Client: The target is a bacterial peptidase M15C domain-containing protein, with the sequence: MNALLPAFRLALVLALEQANRETVGKFTNFYAWVIFETYRSQTRQDYLYAQGRTRPGSIVTHTKHSRHTERDAADIVWLDRKGRFHWDGPLVLWQILGHAARTYGLEWGGDWSSFVDLPHIQAKAREVP

The starting antibody Fv, numbered sequentially along each chain, is: VH: EVQLVESGGGLVQPGGSLRLSCAASEFTYGLKIMSWVRQAPGKGLEWVSVINRNGKTYYADSVKGRFTISRDNSKNTLYLQMNSLRAEDTGVYYCARLYGNYLDYWGQGTLVTVSS VL: DIQMTQSPSSLSASVGDRVTITCQASQDISNKLNWYQQKPGKAPKLLIFDANNLHTGVPSRFSASGSGTDFTFTISSLQPEDIATYYCHQAPGDIMTFGQGTRLEIK

Here is the predicted structure of the unmutated complex.
Amino acid sequence: MNALLPAFRLALVLALEQANRETVGKFTNFYAWVIFETYRSQTRQDYLYAQGRTRPGSIVTHTKHSRHTERDAADIVWLDRKGRFHWDGPLVLWQILGHAARTYGLEWGGDWSSFVDLPHIQAKAREVP
Amino acid sequence: EVQLVESGGGLVQPGGSLRLSCAASEFTYGLKIMSWVRQAPGKGLEWVSVINRNGKTYYADSVKGRFTISRDNSKNTLYLQMNSLRAEDTGVYYCARLYGNYLDYWGQGTLVTVSS
Amino acid sequence: DIQMTQSPSSLSASVGDRVTITCQASQDISNKLNWYQQKPGKAPKLLIFDANNLHTGVPSRFSASGSGTDFTFTISSLQPEDIATYYCHQAPGDIMTFGQGTRLEIK
């Protein structure tokens, strides 16, 4: 979470707050939308790796290549009331998440024109330092 | 960081079956959507199949009804069951990870030869 | 289905030359076109995604541009290690298609 760009992190937290608020009480087994995994962009990783090497500042990462994607991203899934993670569920449930993502300027993998990825949320623009 | 290794290729007669596997080196849910792509000897790349993270499957018209893509997330492994094989199915089969609309990691391929 | 017309089918050039490959889609695909390099006997490798974004680790002599239906891939100064076949690729409508490929050789 802290390794993500602050703007993406804030938008993601606000989107999840809205998604949780709008989903609670509408589905019997639903407990919460949760962040399952986060991905730092390679551009962001290269920027952090350069700190204390080719850029000024303290070294903040010791690896040039980490778990990453081309944009800051997160996988969002839902918990049931027994604490189990779910990738399933009706499309109308996932559309609440998608609406929240769009509200805060995020891209939702369920809106893709092909090979939709319902858990996927990412930054709309290339990450900047 | 992600390494993909295909296996299960070999020589088979027309009408036969093979099952391909693709193992990922990382045990994570960092693999988004997985794809099979094939290449006949001396020819270009041809898409075969996709499976998304919740198990929805997609197939090229040339393989529909004959091939079945599946995954086992607990083993971080992708499969392609190939039935009713034809000579035109001959080629190198690659697994690749789909991120959005592009394939960012590819395996080295496994050769399938369908010959009488 | 969207057809991809890639040209030329083969190309021979000298080290240091500027090389240009084109790809034309039969329908508007926005910026959703990607470029791959396949060296002889090797797996394909992503070079450029979403029309003009260099994948991590790809040398800056590679570039691409385009939107809609017409896309261009360029090597600004050809190097001996660039001997490969290059493919364009797109994935609209729950299918993927590749161009026919452009085989690049050094004179």
């Amino acid at each position: 979470m802290n390794a993500l760009l602050p703007a993406f992190r804030l938008a993601l937290v606000l989107a999840l707050e809205q998604a949780n608020r709008e989903t609670v009480g509408k589905f019997t087994n639903f407990y919460a939308w949760v962040i399952f995994e986060t991905y730092r962009s390679q551009t962001r990783q290269d920027y952090l790796y350069a700190q204390g090497r080719t850029r000024p500042g303290s070294i903040v990462t010791h690896t040039k290549h980490s778990r990453h994607t081309e944009r800051d991203a997160a996988d969002i899934v839902w918990l049931d009331r027994k604490g189990r993670f779910h990738w399933d569920g009706p499309l109308v449930l996932w559309q609440i998440l998608g609406h929240a993502a769009r509200t805060y300027g995020l891209e939702w993998g369920g809106d893709w024109s092909s090979f939709v990825d319902l858990p996927h949320i990412q930054a709309k623009a290339r990450e900047v330092p | 960081e992600v390494q993909l290794v295909e296996s299960g290729g070999g020589l088979v007669q027309p009408g036969g079956s093979l099952r391909l596997s693709c193992a990922a080196s990382e045990f994570t849910y960092g693999l988004k959507i997985m794809s099979w792509v094939r290449q006949a000897p001396g020819k270009g790349l041809e898409w075969v199949s996709v499976i998304n993270r919740n198990g929805k499957t997609y197939y090229a018209d040339s393989v529909k009804g004959r091939f079945t893509i599946s995954r086992d997330n607990s083993k971080n492994t992708l499969y392609l069951q190939m039935n009713s094989l034809r000579a035109e199915d001959t080629g190198v089969y690659y697994c690749a990870r789909l991120y959005g609309n592009y394939l960012d990691y590819w395996g080295q391929g496994t050769l399938v030869t369908v010959s009488s | 289905d969207i057809q991809m017309t890639q040209s030329p089918s083969s190309l021979s050039a000298s080290v240091g030359d500027r090389v240009t490959i084109t790809c034309q889609a039969s329908q508007d695909i926005s910026n959703k076109l990607n470029w791959y390099q396949q060296k002889p006997g090797k797996a394909p490798k992503l070079l450029i995604f979403d029309a003009n974004n260099l994948h991590t680790g790809v040398p800056s002599r590679f570039s691409a541009s385009g939107s809609g239906t017409d896309f261009t891939f360029t090597i600004s100064s050809l190097q001996p290690e660039d001997i490969a076949t290059y493919y364009c690729h797109q994935a609209p409508g729950d299918i993927m298609t590749f161009g026919q490929g452009t085989r690049l050789e050094i004179k």

Consultant: Every structure here, and every gain or loss in binding, is a computed estimate rather than a measurement.

Client: The first round changes heavy tyrosine 29 to isoleucine. The tyrosine only grazes target Glu37. How should the variant rank against the starting design?

Consultant: Below it in predicted binding. Ile29 makes no lasting contact, and the antibody shifts: heavy Lys32 pairs with target Glu37, while heavy Tyr99 trades target Thr69 and Gln122 for Tyr39 and Ala73. These exchanges don't clearly explain the decline. The start remains the running best.

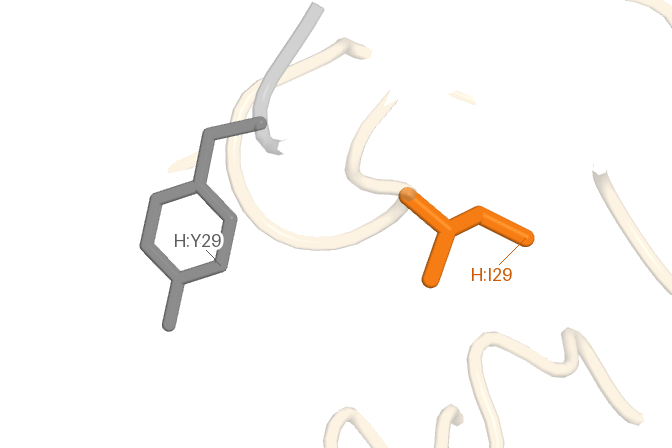
Heavy tyrosine 29 to isoleucine, with the old side chain gray and the new one orange; target residues, blue in close-ups, are too distant to appear. In every panel, a dashed line is a polar contact in that particular model; the text follows the consensus of the predictions, so the two can differ.

Client: Next come heavy glycine 30 to leucine and heavy leucine 98 to valine. Gly30 has no stable contact, and Leu98 rests against target Phe115. What happens to predicted affinity?

Consultant: It falls, and the complex cannot be modelled reliably. Valine may be too short to cover Phe115, or leucine may crowd CDR-H1. Both mutations are dropped.

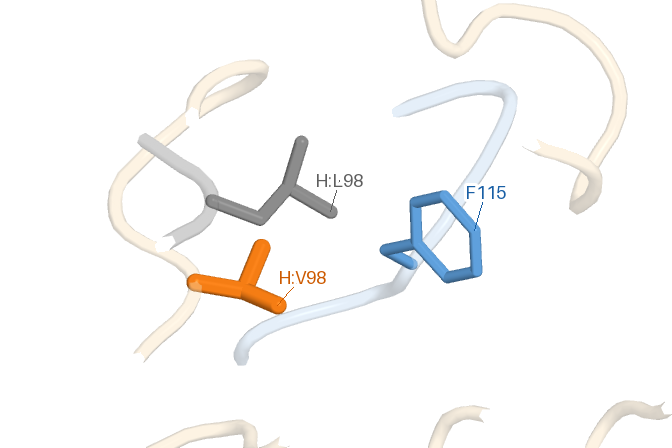
Heavy leucine 98 to valine, with target Phe115.

Client: Take heavy lysine 32 to arginine with light leucine 54 to phenylalanine. Lys32 lies against target Tyr39 and forms a salt bridge with Asp75, while Leu54 has no regular partner. How would you characterise the outcome?

Consultant: Improved predicted binding, so this becomes the running best. In a shifted pose, Arg32 bridges to target Asp75 and Asp117 and hydrogen-bonds to Tyr39 and His120, plausibly because its broad guanidinium group can serve several partners. Phe54 settles against target Arg44 and Asp46, bonding backbone to backbone with Arg44, and light Asn52 does likewise with Asp46. Either mutation could account for the gain.

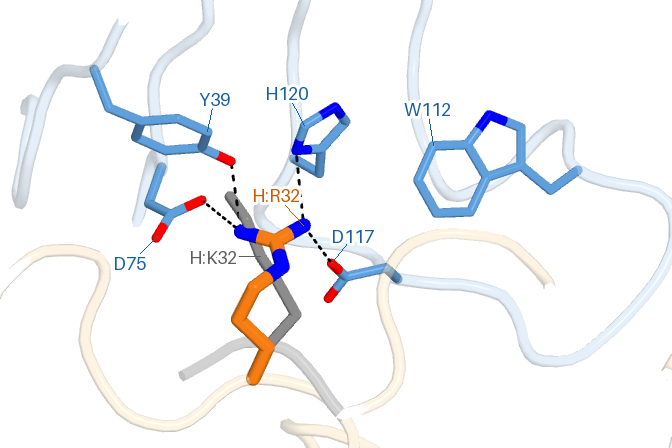
Heavy lysine 32 to arginine, with target Tyr39, Asp75, Trp112, Asp117 and His120.

Client: Is light phenylalanine 54 to serine, at that contact with target Arg44 and Asp46, expected to increase affinity?

Consultant: No, a decrease is expected. Ser54 loses the target, the pose moves, and light Asn52 releases target Asp46. Serine has the same backbone atoms, so the ring probably helps position CDR-L2 for backbone bonding. Phe54 stays.

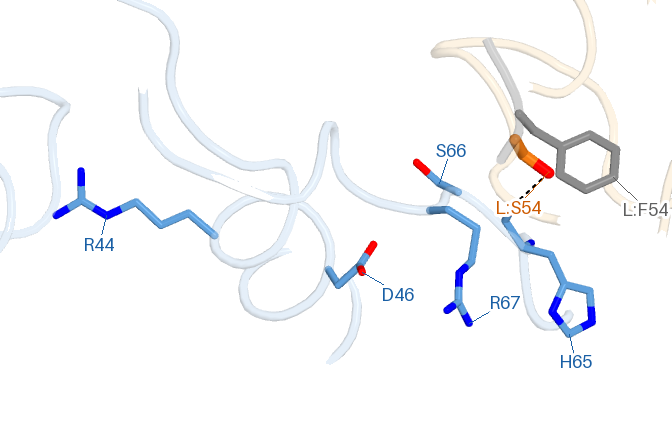
Light phenylalanine 54 to serine, with target Arg44, Asp46, His65, Ser66 and Arg67.

Client: Heavy Tyr99 sits against target His120, and light Thr56 brushes target Gln42. With heavy tyrosine 99 to leucine and light threonine 56 to glycine, would the antibody lose grip?

Consultant: Yes, its predicted grip loosens, and neither is kept. Leu99 hardly reaches His120, Gly56 is out of contact, and heavy Arg32 lets go of target Asp117 and His120. Leucine may be a poor substitute for a flat ring against histidine, though the glycine could also contribute.

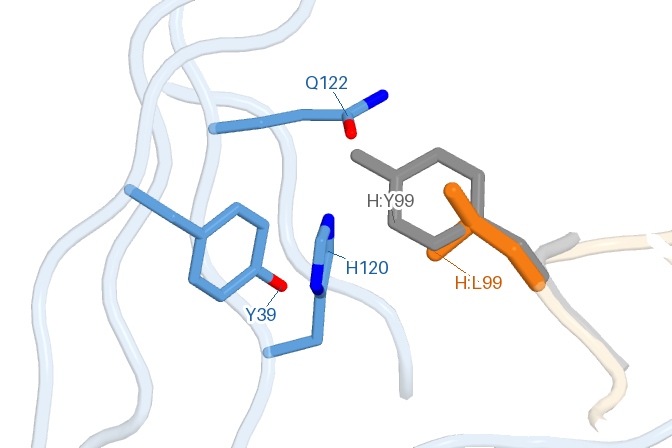
Heavy tyrosine 99 to leucine, with target Tyr39, His120 and Gln122.

Client: Now heavy glycine 30 to glutamine and heavy leucine 31 to alanine. Neither original residue holds a contact with the target. Where does this rank against the running best?

Consultant: Above it in predicted binding, so both carry forward. Gln30 leans on target Trp87, and Ala31 nestles against Phe36 and Trp87. Heavy Arg32 exchanges target Asp117 and His120 for a salt bridge with Glu37. Perhaps the small alanine lets the loop approach the aromatic rings while glutamine adds surface, but their effects aren't separated.

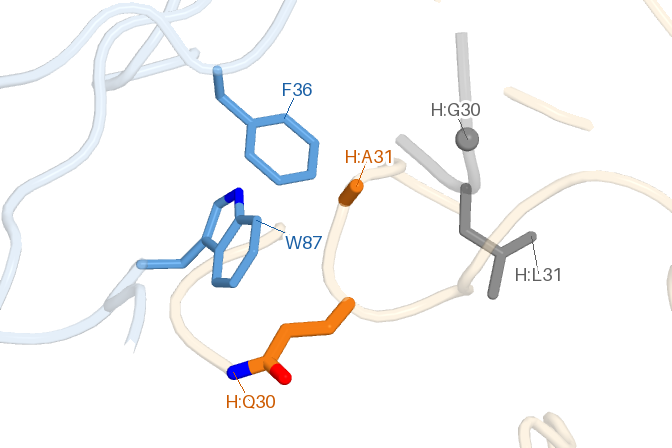
Heavy glycine 30 to glutamine and leucine 31 to alanine, with target Phe36 and Trp87.

Client: Light Asp94, in CDR-L3, touches target Ser114 and hydrogen-bonds to the backbone of Phe115. How does predicted affinity respond to light aspartate 94 to glutamate?

Consultant: It falls, so aspartate stays. Glu94 only skims Phe115, without the hydrogen bond, and light Ser60 loses a bond to target Lys64. The charge is unchanged, so the extra methylene probably carries the carboxylate past its partner.

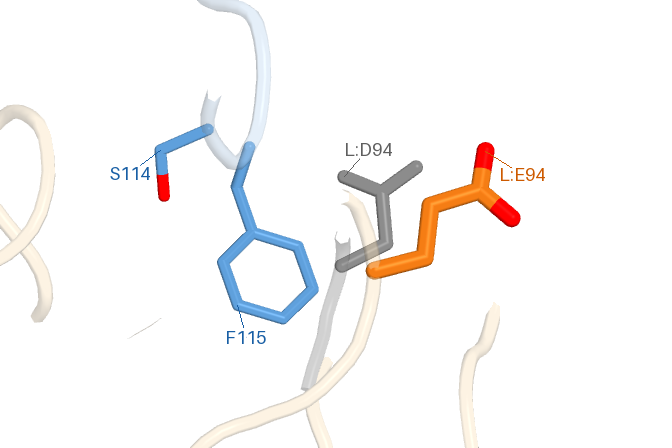
Light aspartate 94 to glutamate, with target Ser114 and Phe115.

Client: In CDR-H3, Tyr99 meets target His120, and Gly100 is just within reach of target Trp112 and Phe115. What is the outcome of heavy tyrosine 99 to methionine with heavy glycine 100 to aspartate?

Consultant: Severely impaired predicted binding, with no trustworthy placement of the antibody. Methionine removes the ring, and aspartate may force a charge into a tight aromatic space. Either could be responsible, and both are discarded.

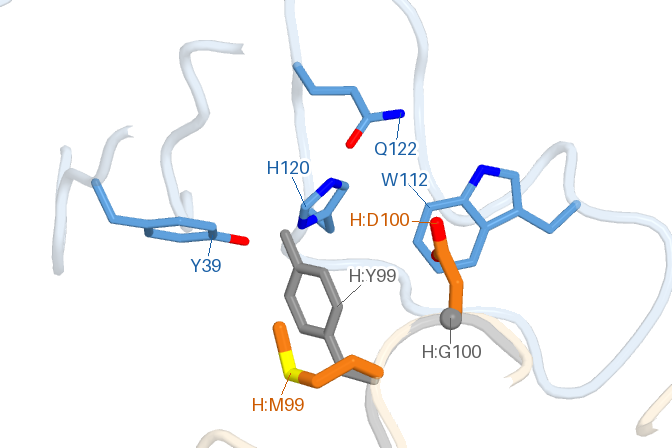
Heavy tyrosine 99 to methionine and glycine 100 to aspartate, with target Tyr39, Trp112, His120 and Gln122.

Client: Should heavy leucine 98 to glycine with heavy tyrosine 99 to lysine increase affinity? The originals contact target Phe115 and His120, respectively.

Consultant: No, a large decrease is expected, and the binding mode is too uncertain to read contacts from. The likely cost is giving up both nonpolar cover for Phe115 and the ring beside His120. The running best stands.

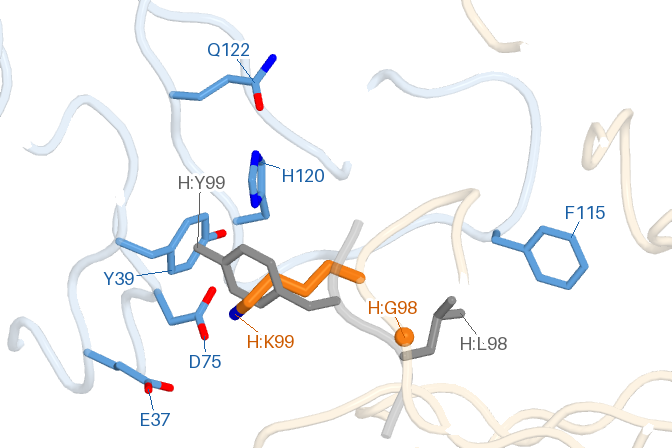
Heavy leucine 98 to glycine and tyrosine 99 to lysine, with target Glu37, Tyr39, Asp75, Phe115, His120 and Gln122.

Client: Light Ile95 makes only marginal contact with target Phe115. Would light isoleucine 95 to tryptophan loosen the grip?

Consultant: Yes, the predicted grip loosens sharply, so isoleucine stays. Trp95 does lie against target Ser114 and Phe115, with a backbone hydrogen bond to Ser114. But the antibody shifts, and light Asn52 and Phe54 lose their bonds to target Asp46 and Arg44. The local gain may come at the expense of the overall fit.

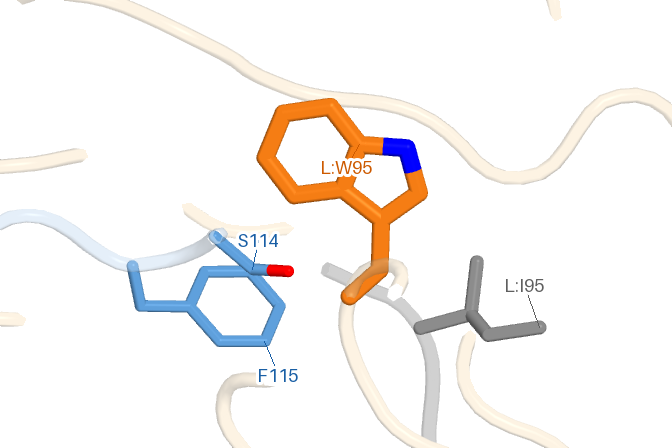
Light isoleucine 95 to tryptophan, with target Ser114 and Phe115.

Client: Consider heavy alanine 31 to leucine and light phenylalanine 54 to leucine. Ala31 contacts target Phe36 and Trp87, and Phe54 contacts target Arg44 and Asp46. How does this compare with the running best?

Consultant: Far below it in predicted binding, and neither reversion is kept. Both leucines disengage as the pose changes. Heavy Gln30 leaves target Trp87, and heavy Arg32 swings from target Glu37 back to Asp117 and His120. This suggests Gln30 depends on a small neighbour, though the loss can't be apportioned between the mutations.

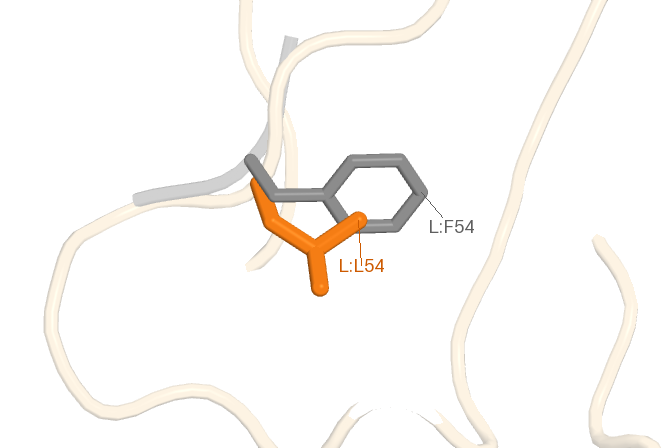
Light phenylalanine 54 to leucine, with no target residue near enough to draw.

Client: What change in predicted affinity follows light isoleucine 95 to leucine, at the fringe of target Phe115?

Consultant: It falls steeply, and the running best is unchanged. Leu95 meets Phe115 and bonds through its backbone to target Ser114. The pose shifts, adding salt bridges from light Lys32 and Asp50 to target Glu107 and Arg71, but breaking the same CDR-L2 bonds as tryptophan. Leucine matches isoleucine in size, so bulk can't explain both results. Isoleucine's branching near the backbone may set the loop's shape.

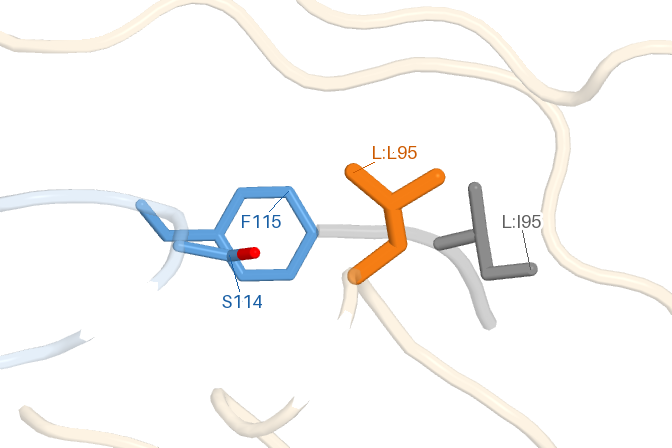
Light isoleucine 95 to leucine, with target Ser114 and Phe115.

Client: Heavy Tyr58, in CDR-H2, lies against target Phe115. Characterise the outcome of heavy tyrosine 58 to leucine.

Consultant: Greatly impaired predicted binding, with no dependable model of the complex. Tyr58 stays. This mutation stands alone, which suggests that hydrophobicity isn't enough here and that Phe115 needs the broad aromatic wall.

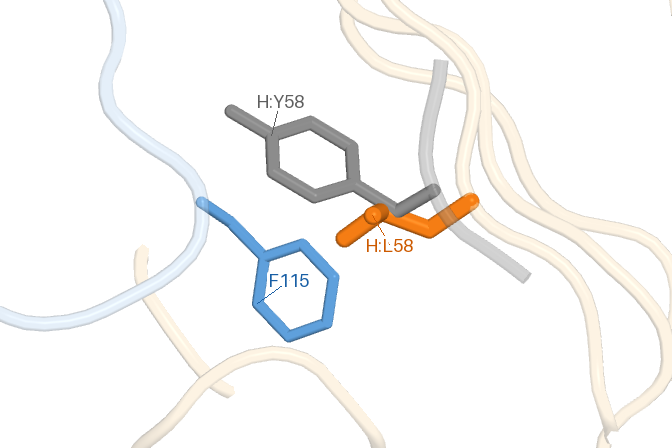
Heavy tyrosine 58 to leucine, with target Phe115.

Client: Is heavy tyrosine 99 to leucine, paired with light asparagine 53 to tyrosine, expected to raise affinity? Tyr99 contacts target His120, and Asn53 contacts target Gln45.

Consultant: No, a decrease is expected, so both are set aside. Tyr53 spreads across target Thr43 and Gln45 and hydrogen-bonds to Gln45, but Leu99 is out of contact. Every variant lacking Tyr99 fares worse in prediction, which points to the ring, although another mutation accompanies it each time.

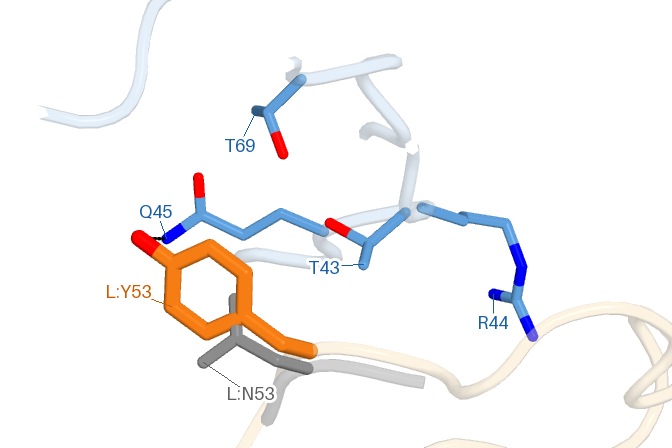
Light asparagine 53 to tyrosine, with target Thr43, Arg44, Gln45 and Thr69.

Client: Heavy Arg53 forms salt bridges with target Asp75 and Asp117 and touches Trp87 and Pro119. Would heavy arginine 53 to lysine cost any grip?

Consultant: No, the predicted grip tightens, making this the running best. Lys53 keeps those partners and also lies along Asp117. The pose shifts: light Gly93 and Asp94 gain backbone hydrogen bonds to target Ser114, and light Phe49 moves from target Thr43 to Glu70. The slimmer cation may allow better seating. Light Asn52 releases target Asp46 here too, so that loss alone can't explain the results at light 95.

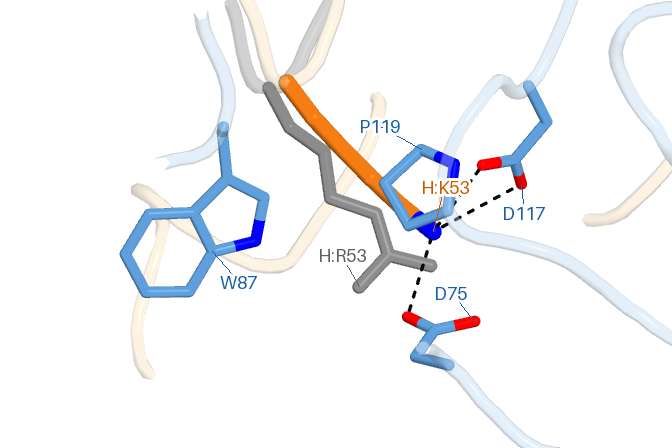
Heavy arginine 53 to lysine, with target Asp75, Trp87, Asp117 and Pro119.

Client: Which design is best overall?

Consultant: That last one, with heavy Gln30, Ala31, Arg32 and Lys53 and light Phe54. Its predicted binding is far better than the start's, and its interface is modelled with confidence. Its sequence is: VH: EVQLVESGGGLVQPGGSLRLSCAASEFTYQARIMSWVRQAPGKGLEWVSVINKNGKTYYADSVKGRFTISRDNSKNTLYLQMNSLRAEDTGVYYCARLYGNYLDYWGQGTLVTVSS VL: DIQMTQSPSSLSASVGDRVTITCQASQDISNKLNWYQQKPGKAPKLLIFDANNFHTGVPSRFSASGSGTDFTFTISSLQPEDIATYYCHQAPGDIMTFGQGTRLEIK

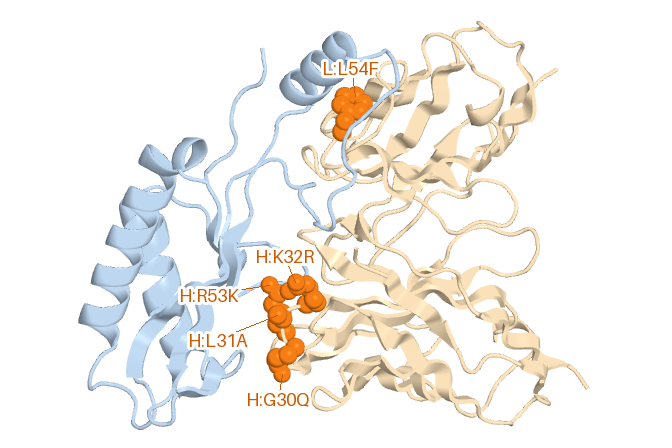
The final complex, target pale blue and binder pale orange, with side chains that differ from the start as orange spheres.

Client: What does this target want from a binder?

Consultant: The predictions favor a nonpolar cradle around target Phe115, built from heavy Trp47, Val50, Tyr58 and Leu98 and light Ala91 and Met96, with an aromatic ring at heavy 58. Alongside it, they favor CDR-L3 hydrogen bonds to target Ser114 and the Phe115 backbone, with short aspartate at light 94 and isoleucine at light 95.

The target's acids call for cations: lysine at heavy 53 for Asp75 and Asp117, and probably arginine at heavy 32 for Glu37. Target Phe36 and Trp87 appear to suit a small heavy 31 beside Gln30, and target His120 a tyrosine at heavy 99. Phenylalanine at light 54 beats serine in an earlier pose, but isn't among the final contacts.

The predictions argue against replacing the tyrosines at heavy 29, 58 or 99, lengthening light 94 or swapping light 95. More tentatively, avoid shrinking heavy 98 or charging heavy 100. Extra local contacts deserve little trust unless the whole antibody stays well seated.